# Redesigning a nanobody against a DNA-binding response regulator

The target is a DNA-binding response regulator from Chloroflexota, and the binder is a nanobody.

Target sequence: MTPALNVVIVDDEPTLAVVMRMLILQEWPHAEVSLFTSPDDLQTGLLEVPAESVVLMDRRLGGMDSYSAIAELLGSRPDLRVVMLSASLGPEEVASARAAGAVAAYEKPGGINAWHQLFAAVMSSAVDA

Starting nanobody: QVQLQESGGGLVQAGGSLRLSCAASGRTSSILAVAWFRQTPGKEREFVAAIVLALDLTLYADSVKGRLTISRGNAKNTVSLQMNVLKPDDTAVYYCAALSLERLRGFEYWGQGTQVTVSS

Here is the predicted structure of the unmutated complex.
């Protein structure tokens, strides 16, 4: 298992984001996980985001879709690997995420085991890079 | 500001038990989660266990599942780590850390650490 894992969570639901952090740490105890509550919040800390970090970006942030935020982020930091997460995900949302530059999009699951499976899929992609 | 203080470390033989405690003081109402980390000299700090307070949800690293239990402590504003069936590999400095509502980027508050030494 790769010890140098850097994850950024961008989500304005603090309880869920804390749970996501802990689930990641449960599987990868040496991971560095950062949480930002908005795209603007992420911009204030962007210089501290390690190269090639995996960014878990919520689709809905502050009542807006995050597609333009994803595109803007990757315009300045093309080294980052953005995965979009959404409470509700259909083909239209997947297509929009990919058009913005996300490498994948996933529906937020309802259970702990499904979250572990999602993170395993996300992190397996990071190792292949 | 939140201050954290660990206690309960010490020397124990393999197979033995210890209970660590993390006492929080200050603006404790903003704390969302408490986690334990451990570190041996020359190695990266590693996650051990956490409790997400609002949900009473506990989570454990695979290396300690079944042997360690995190819970709210008996005293106000405390979190306990019960450590059973201890192994020499559990030897480390154990730190408690807290996440607060005010800043969610990383664990903002840390205790000073308490040494746990497990002899064979």

Every structure and every binding effect described here was computed, not measured in a laboratory.

## 1. L104Y

Does L104Y strengthen the predicted binding of the nanobody to the target? Counting residues straight along the chain, L104 sits in CDR3. Its side chain rests against the target's P14 and L35, and its backbone hydrogen-bonds to the target's R21.

No, predicted binding gets far weaker, so L104 stays. The model no longer finds a placement it trusts, which leaves no new contacts to read. One possible reason is size: tyrosine is bulkier than leucine and may not fit the same space.

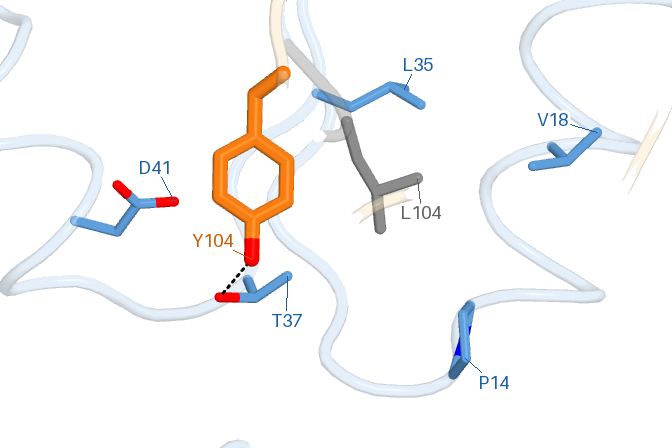
L104Y in close-up, with the old side chain in gray, the new one in orange and the target's P14, V18, L35, T37 and D41 in blue. Throughout, dashed lines are the polar contacts of just the one model drawn; the text counts only contacts that most of the models share.

## 2. L99E

Consider L99E, also in CDR3. Does it raise, lower, or preserve predicted binding to the target? L99 is a greasy side chain lying against the target's V18, R21 and M22.

It raises it, and E99 joins the working design. The glutamate still touches V18 and R21, though no longer M22, and it forms a salt bridge with R21. Elsewhere, the binder's V52 loses its contact with V18. The likely gain is charge: a negative side chain suits a positive arginine better than a neutral one does.

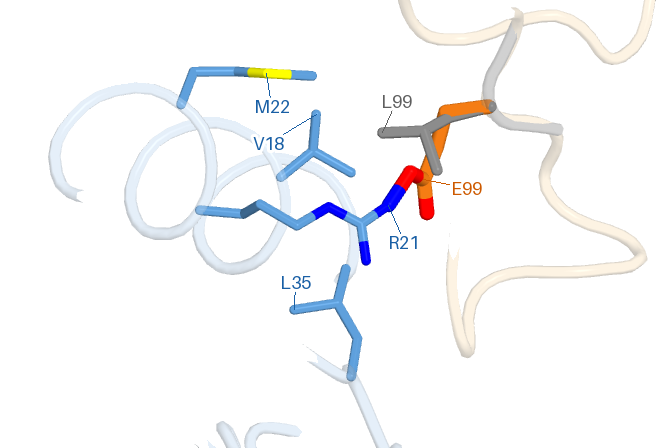
L99E beside the target's V18, R21, M22 and L35.

## 3. L32G and L101I

Is the variant with L32G and L101I predicted to bind the target worse? L32, in CDR1, only grazes the target's P14 and V18. L101, in CDR3, sits against P14.

Yes, far worse, and the working design keeps both leucines. The predicted pose is too uncertain to show what either new residue does. Glycine has no side chain to offer a greasy surface, which may be part of the problem, but the two replacements were never separated.

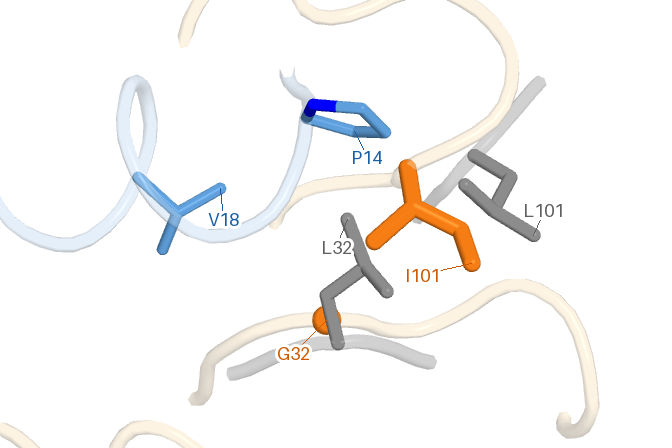
L32G and L101I near the target's P14 and V18.

## 4. E99K and R105K

Is the pair E99K and R105K harmful or helpful to predicted binding? E99 holds its salt bridge with the target's R21 and touches V18. R105, also in CDR3, is busier. Its side chain forms a salt bridge with the target's D41, hydrogen-bonds to T44 and to the backbone of D41, and lies against F36. Its backbone hydrogen-bonds to R21 and L35.

Harmful, apparently, and by a large margin, so neither lysine is kept. No reliable pose emerges. R105K preserves the positive charge, whereas E99K puts a positive charge where the working design had a negative one facing R21. That repulsion is a plausible cause, though the pair can't be untangled.

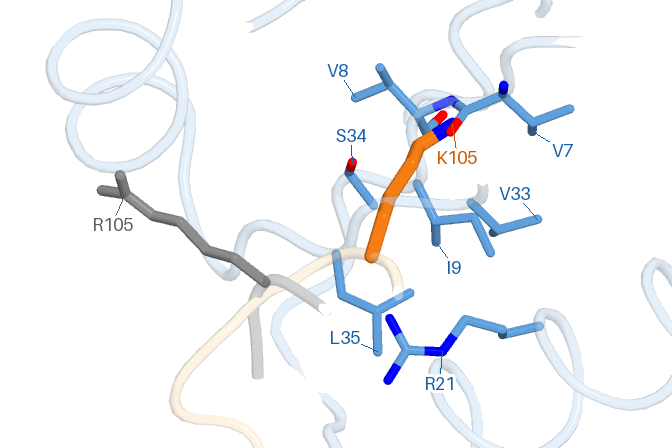
R105K, with the variant laid onto the earlier design's pose, near the target's R21, S34 and L35.

## 5. L101Y, L104E and G106I

If L101Y, L104E and G106I all went into CDR3, would the predicted complex be more or less stable? L101 rests against the target's P14, L104 offers a backbone hydrogen bond to R21, and G106 makes only slight contact with R21.

Far more stable, and all three enter the working design. Y101 keeps the contact with P14. The backbone of E104 now hydrogen-bonds to T37 instead of R21. I106 reaches P14, L35 and T37, while the binder's L32 settles against P14 and V18, and A35 against M22. There are losses too: L55 leaves T15, and R105 gives up F36 and its hydrogen bond to the backbone of D41. The added greasy contact from I106 probably helps, but the three replacements share the credit.

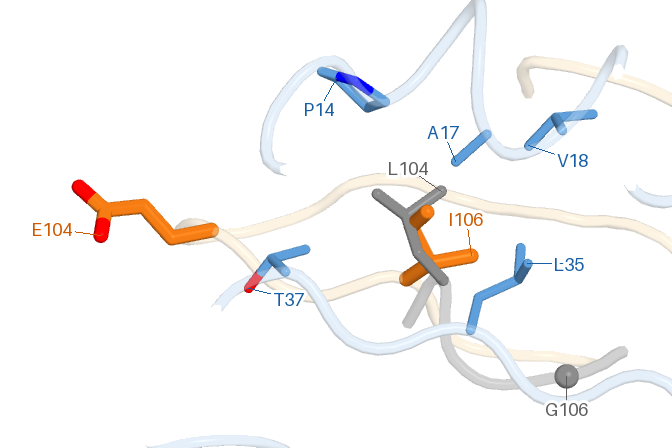
G106I and L104E, with the old binder laid onto the new pose, near the target's P14, A17, V18, L35 and T37.

## 6. V52I

Is this a worse predicted binder after V52I than the working design is? V52 belongs to CDR2 and touches the target's V19.

No, it is predicted to bind about the same, so V52 remains for now. I52 keeps V19 and adds M22, and the binder's L55 regains T15. Valine and isoleucine are both greasy and close in size, which fits so small an effect.

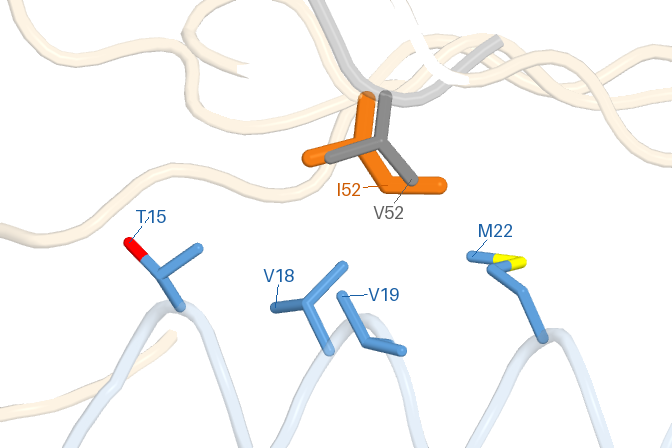
V52I near the target's T15, V18, V19 and M22.

## 7. E104P

Does E104P strengthen the predicted binding? In the working design, the backbone of E104 hydrogen-bonds to the target's T37.

No, binding is predicted to get far weaker, and E104 stays. The backbone of P104 bonds to R21 instead. R105 gains backbone hydrogen bonds to R21 and L35, and L55 touches T15, but three contacts vanish: A35 with M22, F37 with L25, and E46 with H30. Proline is rigid and uncharged, so it may hold the loop in a less favorable shape.

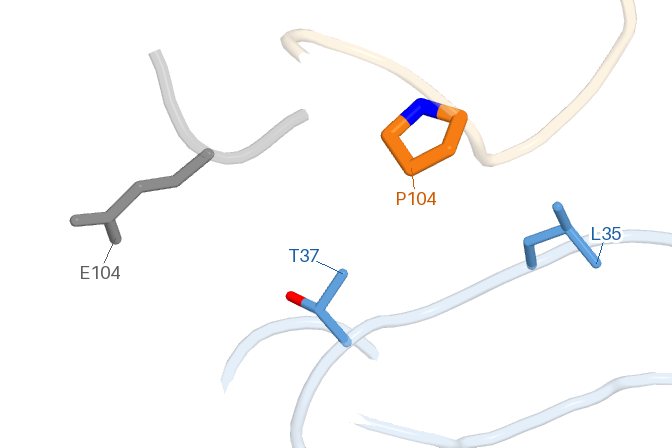
E104P, with the old binder laid onto the new pose, near the target's L35 and T37.

## 8. L32F and Y101G

Consider L32F together with Y101G. Do they raise, lower, or preserve predicted binding? L32 lies against the target's P14 and V18, and Y101 shares the contact with P14.

They lower it, by a large margin, and both are dropped. The model offers no dependable pose. Removing the whole tyrosine side chain would take away its contact with P14, a reasonable suspect, although L32F may contribute as well.

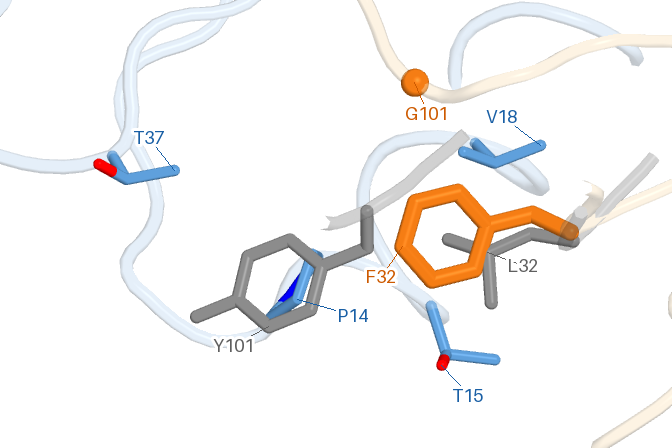
L32F and Y101G near the target's P14, T15, V18 and T37.

## 9. L32V, L55V and L57P

Is the variant carrying L32V, L55V and L57P predicted to bind the target worse? L32 covers P14 and V18. The two CDR2 leucines touch the target only lightly: L55 at T15 and V19, L57 at V19 and I112.

Yes, far worse, so all three leucines remain. The binder can't be placed with confidence. Valine is smaller than leucine and proline is stiffer, so lost greasy surface and a strained loop are both possible, and the trial can't rank them.

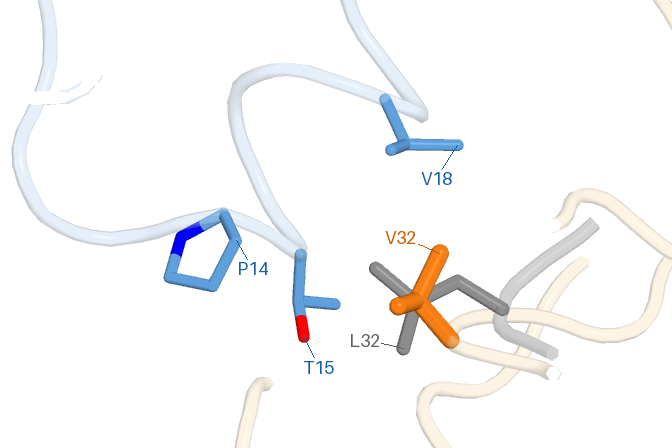
L32V near the target's P14, T15 and V18.

## 10. L55F, L57E and E99W

Are L55F, L57E and E99W, taken together, harmful or helpful? L55 and L57 still make their light contacts with T15, V19 and I112. E99 touches the target's V18, R21 and M22 and keeps its salt bridge with R21.

Harmful, apparently, with a large predicted loss, and none is carried forward. Again there is no trustworthy pose. Tryptophan has no negative charge with which to answer R21, and L57E brings a charge toward greasy V19 and I112. Either could hurt, and neither was tried alone.

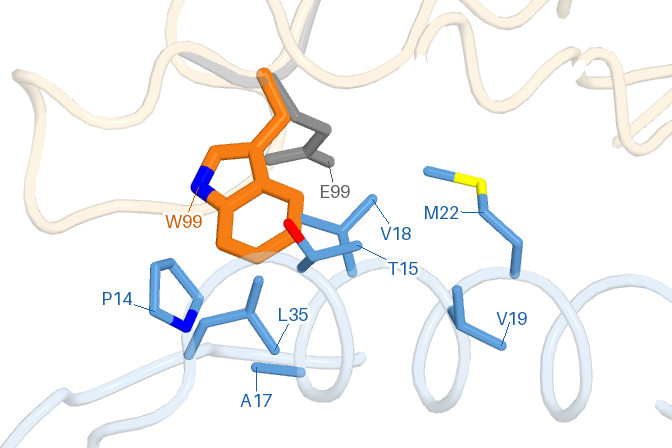
E99W, with the variant laid onto the earlier design's pose, near the target's V18, V19, M22 and L35.

## 11. A35R and L57V

If A35R and L57V went into the binder, would the predicted complex be more or less stable? A35, in CDR1, is a small residue against the target's M22. L57 lightly touches V19 and I112.

Less stable, and the working design is unchanged. R35 still touches M22, but its positive charge lies close to that of the target's R21, a likely source of repulsion. V57 has no lasting contact with the target, and E99 loses M22. V52 gains M22 and L55 gains T15, evidently without making up the difference.

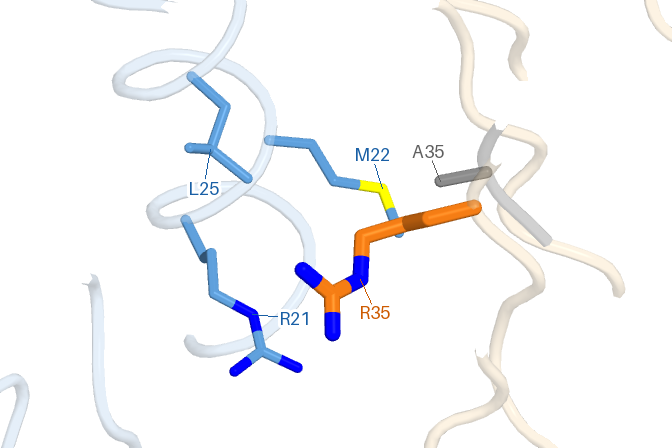
A35R near the target's R21, M22 and L25.

## 12. L57Y

Is this a worse predicted binder after L57Y alone? L57 makes its usual light contact with the target's V19 and I112.

Yes, it is predicted to bind far worse, so L57 stays. Y57 actually rests more firmly against I112, so the contacts don't explain the size of the drop. Tyrosine's extra bulk or its polar hydroxyl may carry a cost that the contacts don't show.

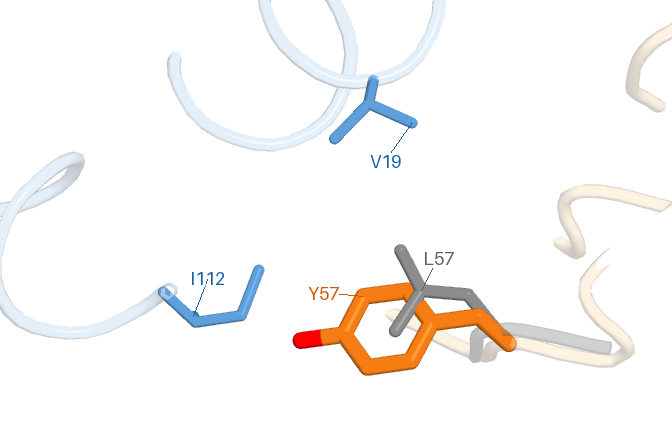
L57Y near the target's V19 and I112.

## 13. V52P and L57F

Do V52P and L57F strengthen the predicted binding? V52 touches the target's V19, and L57 brushes V19 and I112.

No, binding is predicted to become far weaker, and both are left out. The pose is unreliable. Proline's rigidity may disturb CDR2, but L57F changes the same loop, so the blame can't be assigned.

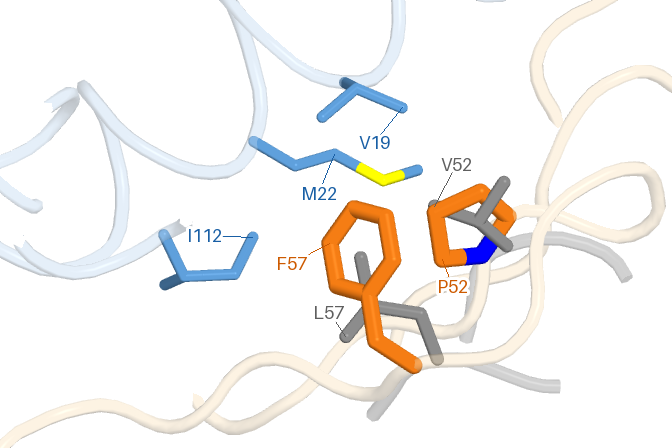
V52P and L57F near the target's V19, M22 and I112.

## 14. L32Y and Y101F

Consider L32Y with Y101F. Do they raise, lower, or preserve predicted binding? L32 sits against the target's P14 and V18, and Y101 against P14.

They lower it, again by a large margin, and neither is kept. No convincing pose remains. Y101F removes only a hydroxyl, while L32Y adds both bulk and polarity at a greasy contact. That makes L32Y the more obvious suspect, but not a proven one.

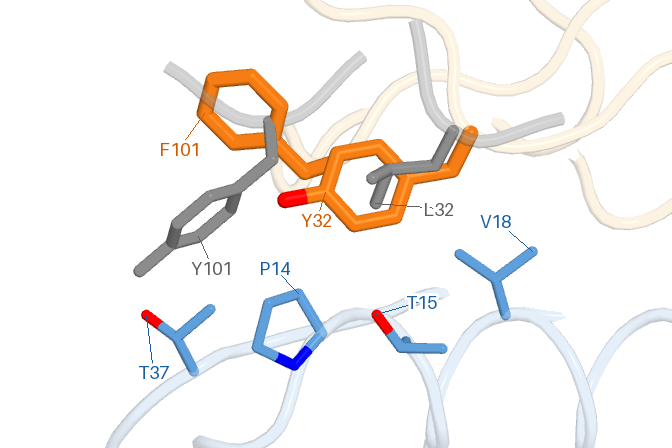
L32Y and Y101F near the target's P14, T15, V18 and T37.

## 15. V52I and F107K

Is the variant with V52I and F107K predicted to bind the target worse? V52 touches V19. F107, near the end of CDR3, has no lasting contact with the target in the working design.

No, better, and both replacements are carried forward. I52 touches V19 and M22, and L55 regains T15, just as when V52I was tried alone to little effect. That points to F107K, or to the pairing, as the source of the gain. Yet K107 makes no steady contact either, so the contacts leave the improvement unexplained.

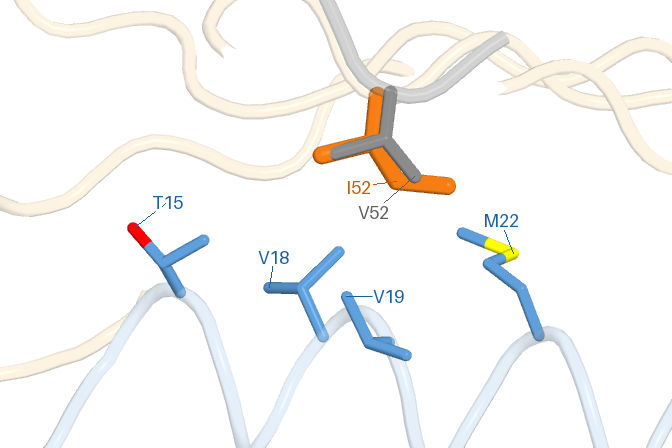
V52I near the target's T15, V18, V19 and M22.

## 16. E99Y, Y101D and I106V

Are E99Y, Y101D and I106V harmful or helpful? E99 pairs with the target's R21 and touches V18 and M22. Y101 rests against P14, and I106 against P14, L35 and T37.

Harmful, apparently, so the prediction favors leaving all three out. Y99 keeps its neighbors but has a hydrogen bond to R21 in place of the salt bridge. D101 still meets P14. V106 gains V18 and loses T37. Beyond these, I52 loses M22, L55 loses T15, and R105 no longer lies against D41. Losing the negative charge opposite R21 is a likely part of the cost.

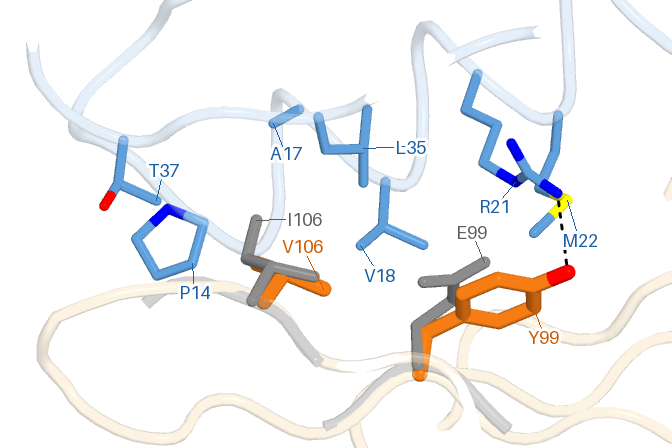
E99Y and I106V near the target's P14, V18, R21, M22, L35 and T37.

## 17. L32P, A35G and L59I

If L32P, A35G and L59I went in, would the predicted complex be more or less stable? L32 covers P14 and V18, A35 touches M22, and L59, in CDR2, spans the target's M22, L23 and Q26.

Less stable, and none is kept. P32 retains only a faint touch on V18, and G35 has no steady contact. I59 holds all three of its neighbors. F47 gains M22 as I52 loses it. The thinner greasy contact in CDR1 is the likeliest cause, though the trial doesn't isolate it.

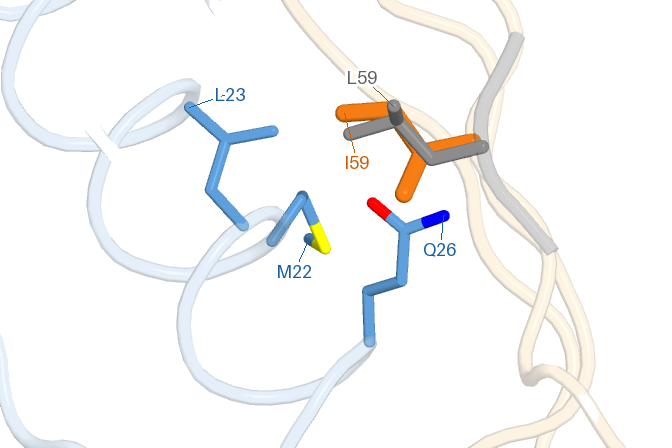
L59I near the target's M22, L23 and Q26.

## The final design

The last working design, and the best overall, carries V52I, L99E, L101Y, L104E, G106I and F107K. It is predicted to bind far better than the starting nanobody, with a confidently modelled interface.

Final nanobody: QVQLQESGGGLVQAGGSLRLSCAASGRTSSILAVAWFRQTPGKEREFVAAIILALDLTLYADSVKGRLTISRGNAKNTVSLQMNVLKPDDTAVYYCAAESYERERIKEYWGQGTQVTVSS

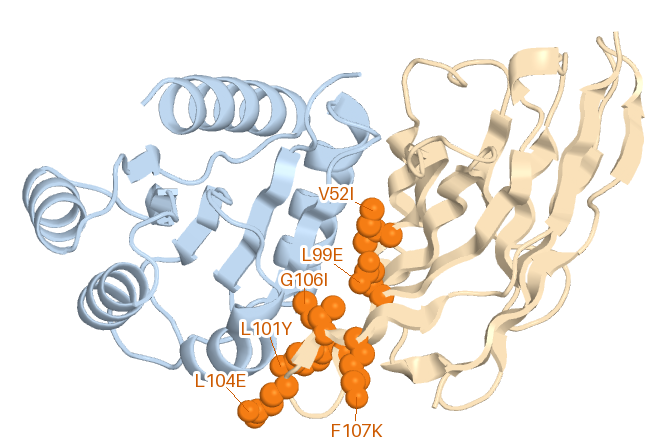
The whole final complex, with the target in pale blue, the binder in pale orange and the side chains that differ from the start as orange spheres.

## What this target wants from a binder

The predictions favor a greasy binding surface with a few well-placed charges. At binder position 99, a negative side chain suits the target's R21: glutamate beats leucine directly, and the lysine, tryptophan and tyrosine variants all fare worse, though always alongside other replacements. At 105, arginine forms a salt bridge with the target's D41. Lysine there was tried only together with E99K, so its own effect is unknown.

Around the target's P14 and V18, the predictions favor leucine at 32, tyrosine at 101 and isoleucine at 106. The evidence is indirect, since every replacement at these positions came in a group. At 104, glutamate arrived in a successful group, while tyrosine and proline each did badly alone.

Against V19 and M22, position 52 accepts valine or isoleucine about equally. Keep 35 small but not bare, as alanine is, and keep leucine at 55, 57 and 59. Only L57Y was tested alone, so the rest of that advice is tentative. Lysine at 107 seems worth keeping, for reasons the contacts don't reveal.

What to avoid, on these predictions, is positive charge facing R21, proline in the binding loops, and trimming or enlarging the leucines that already fit.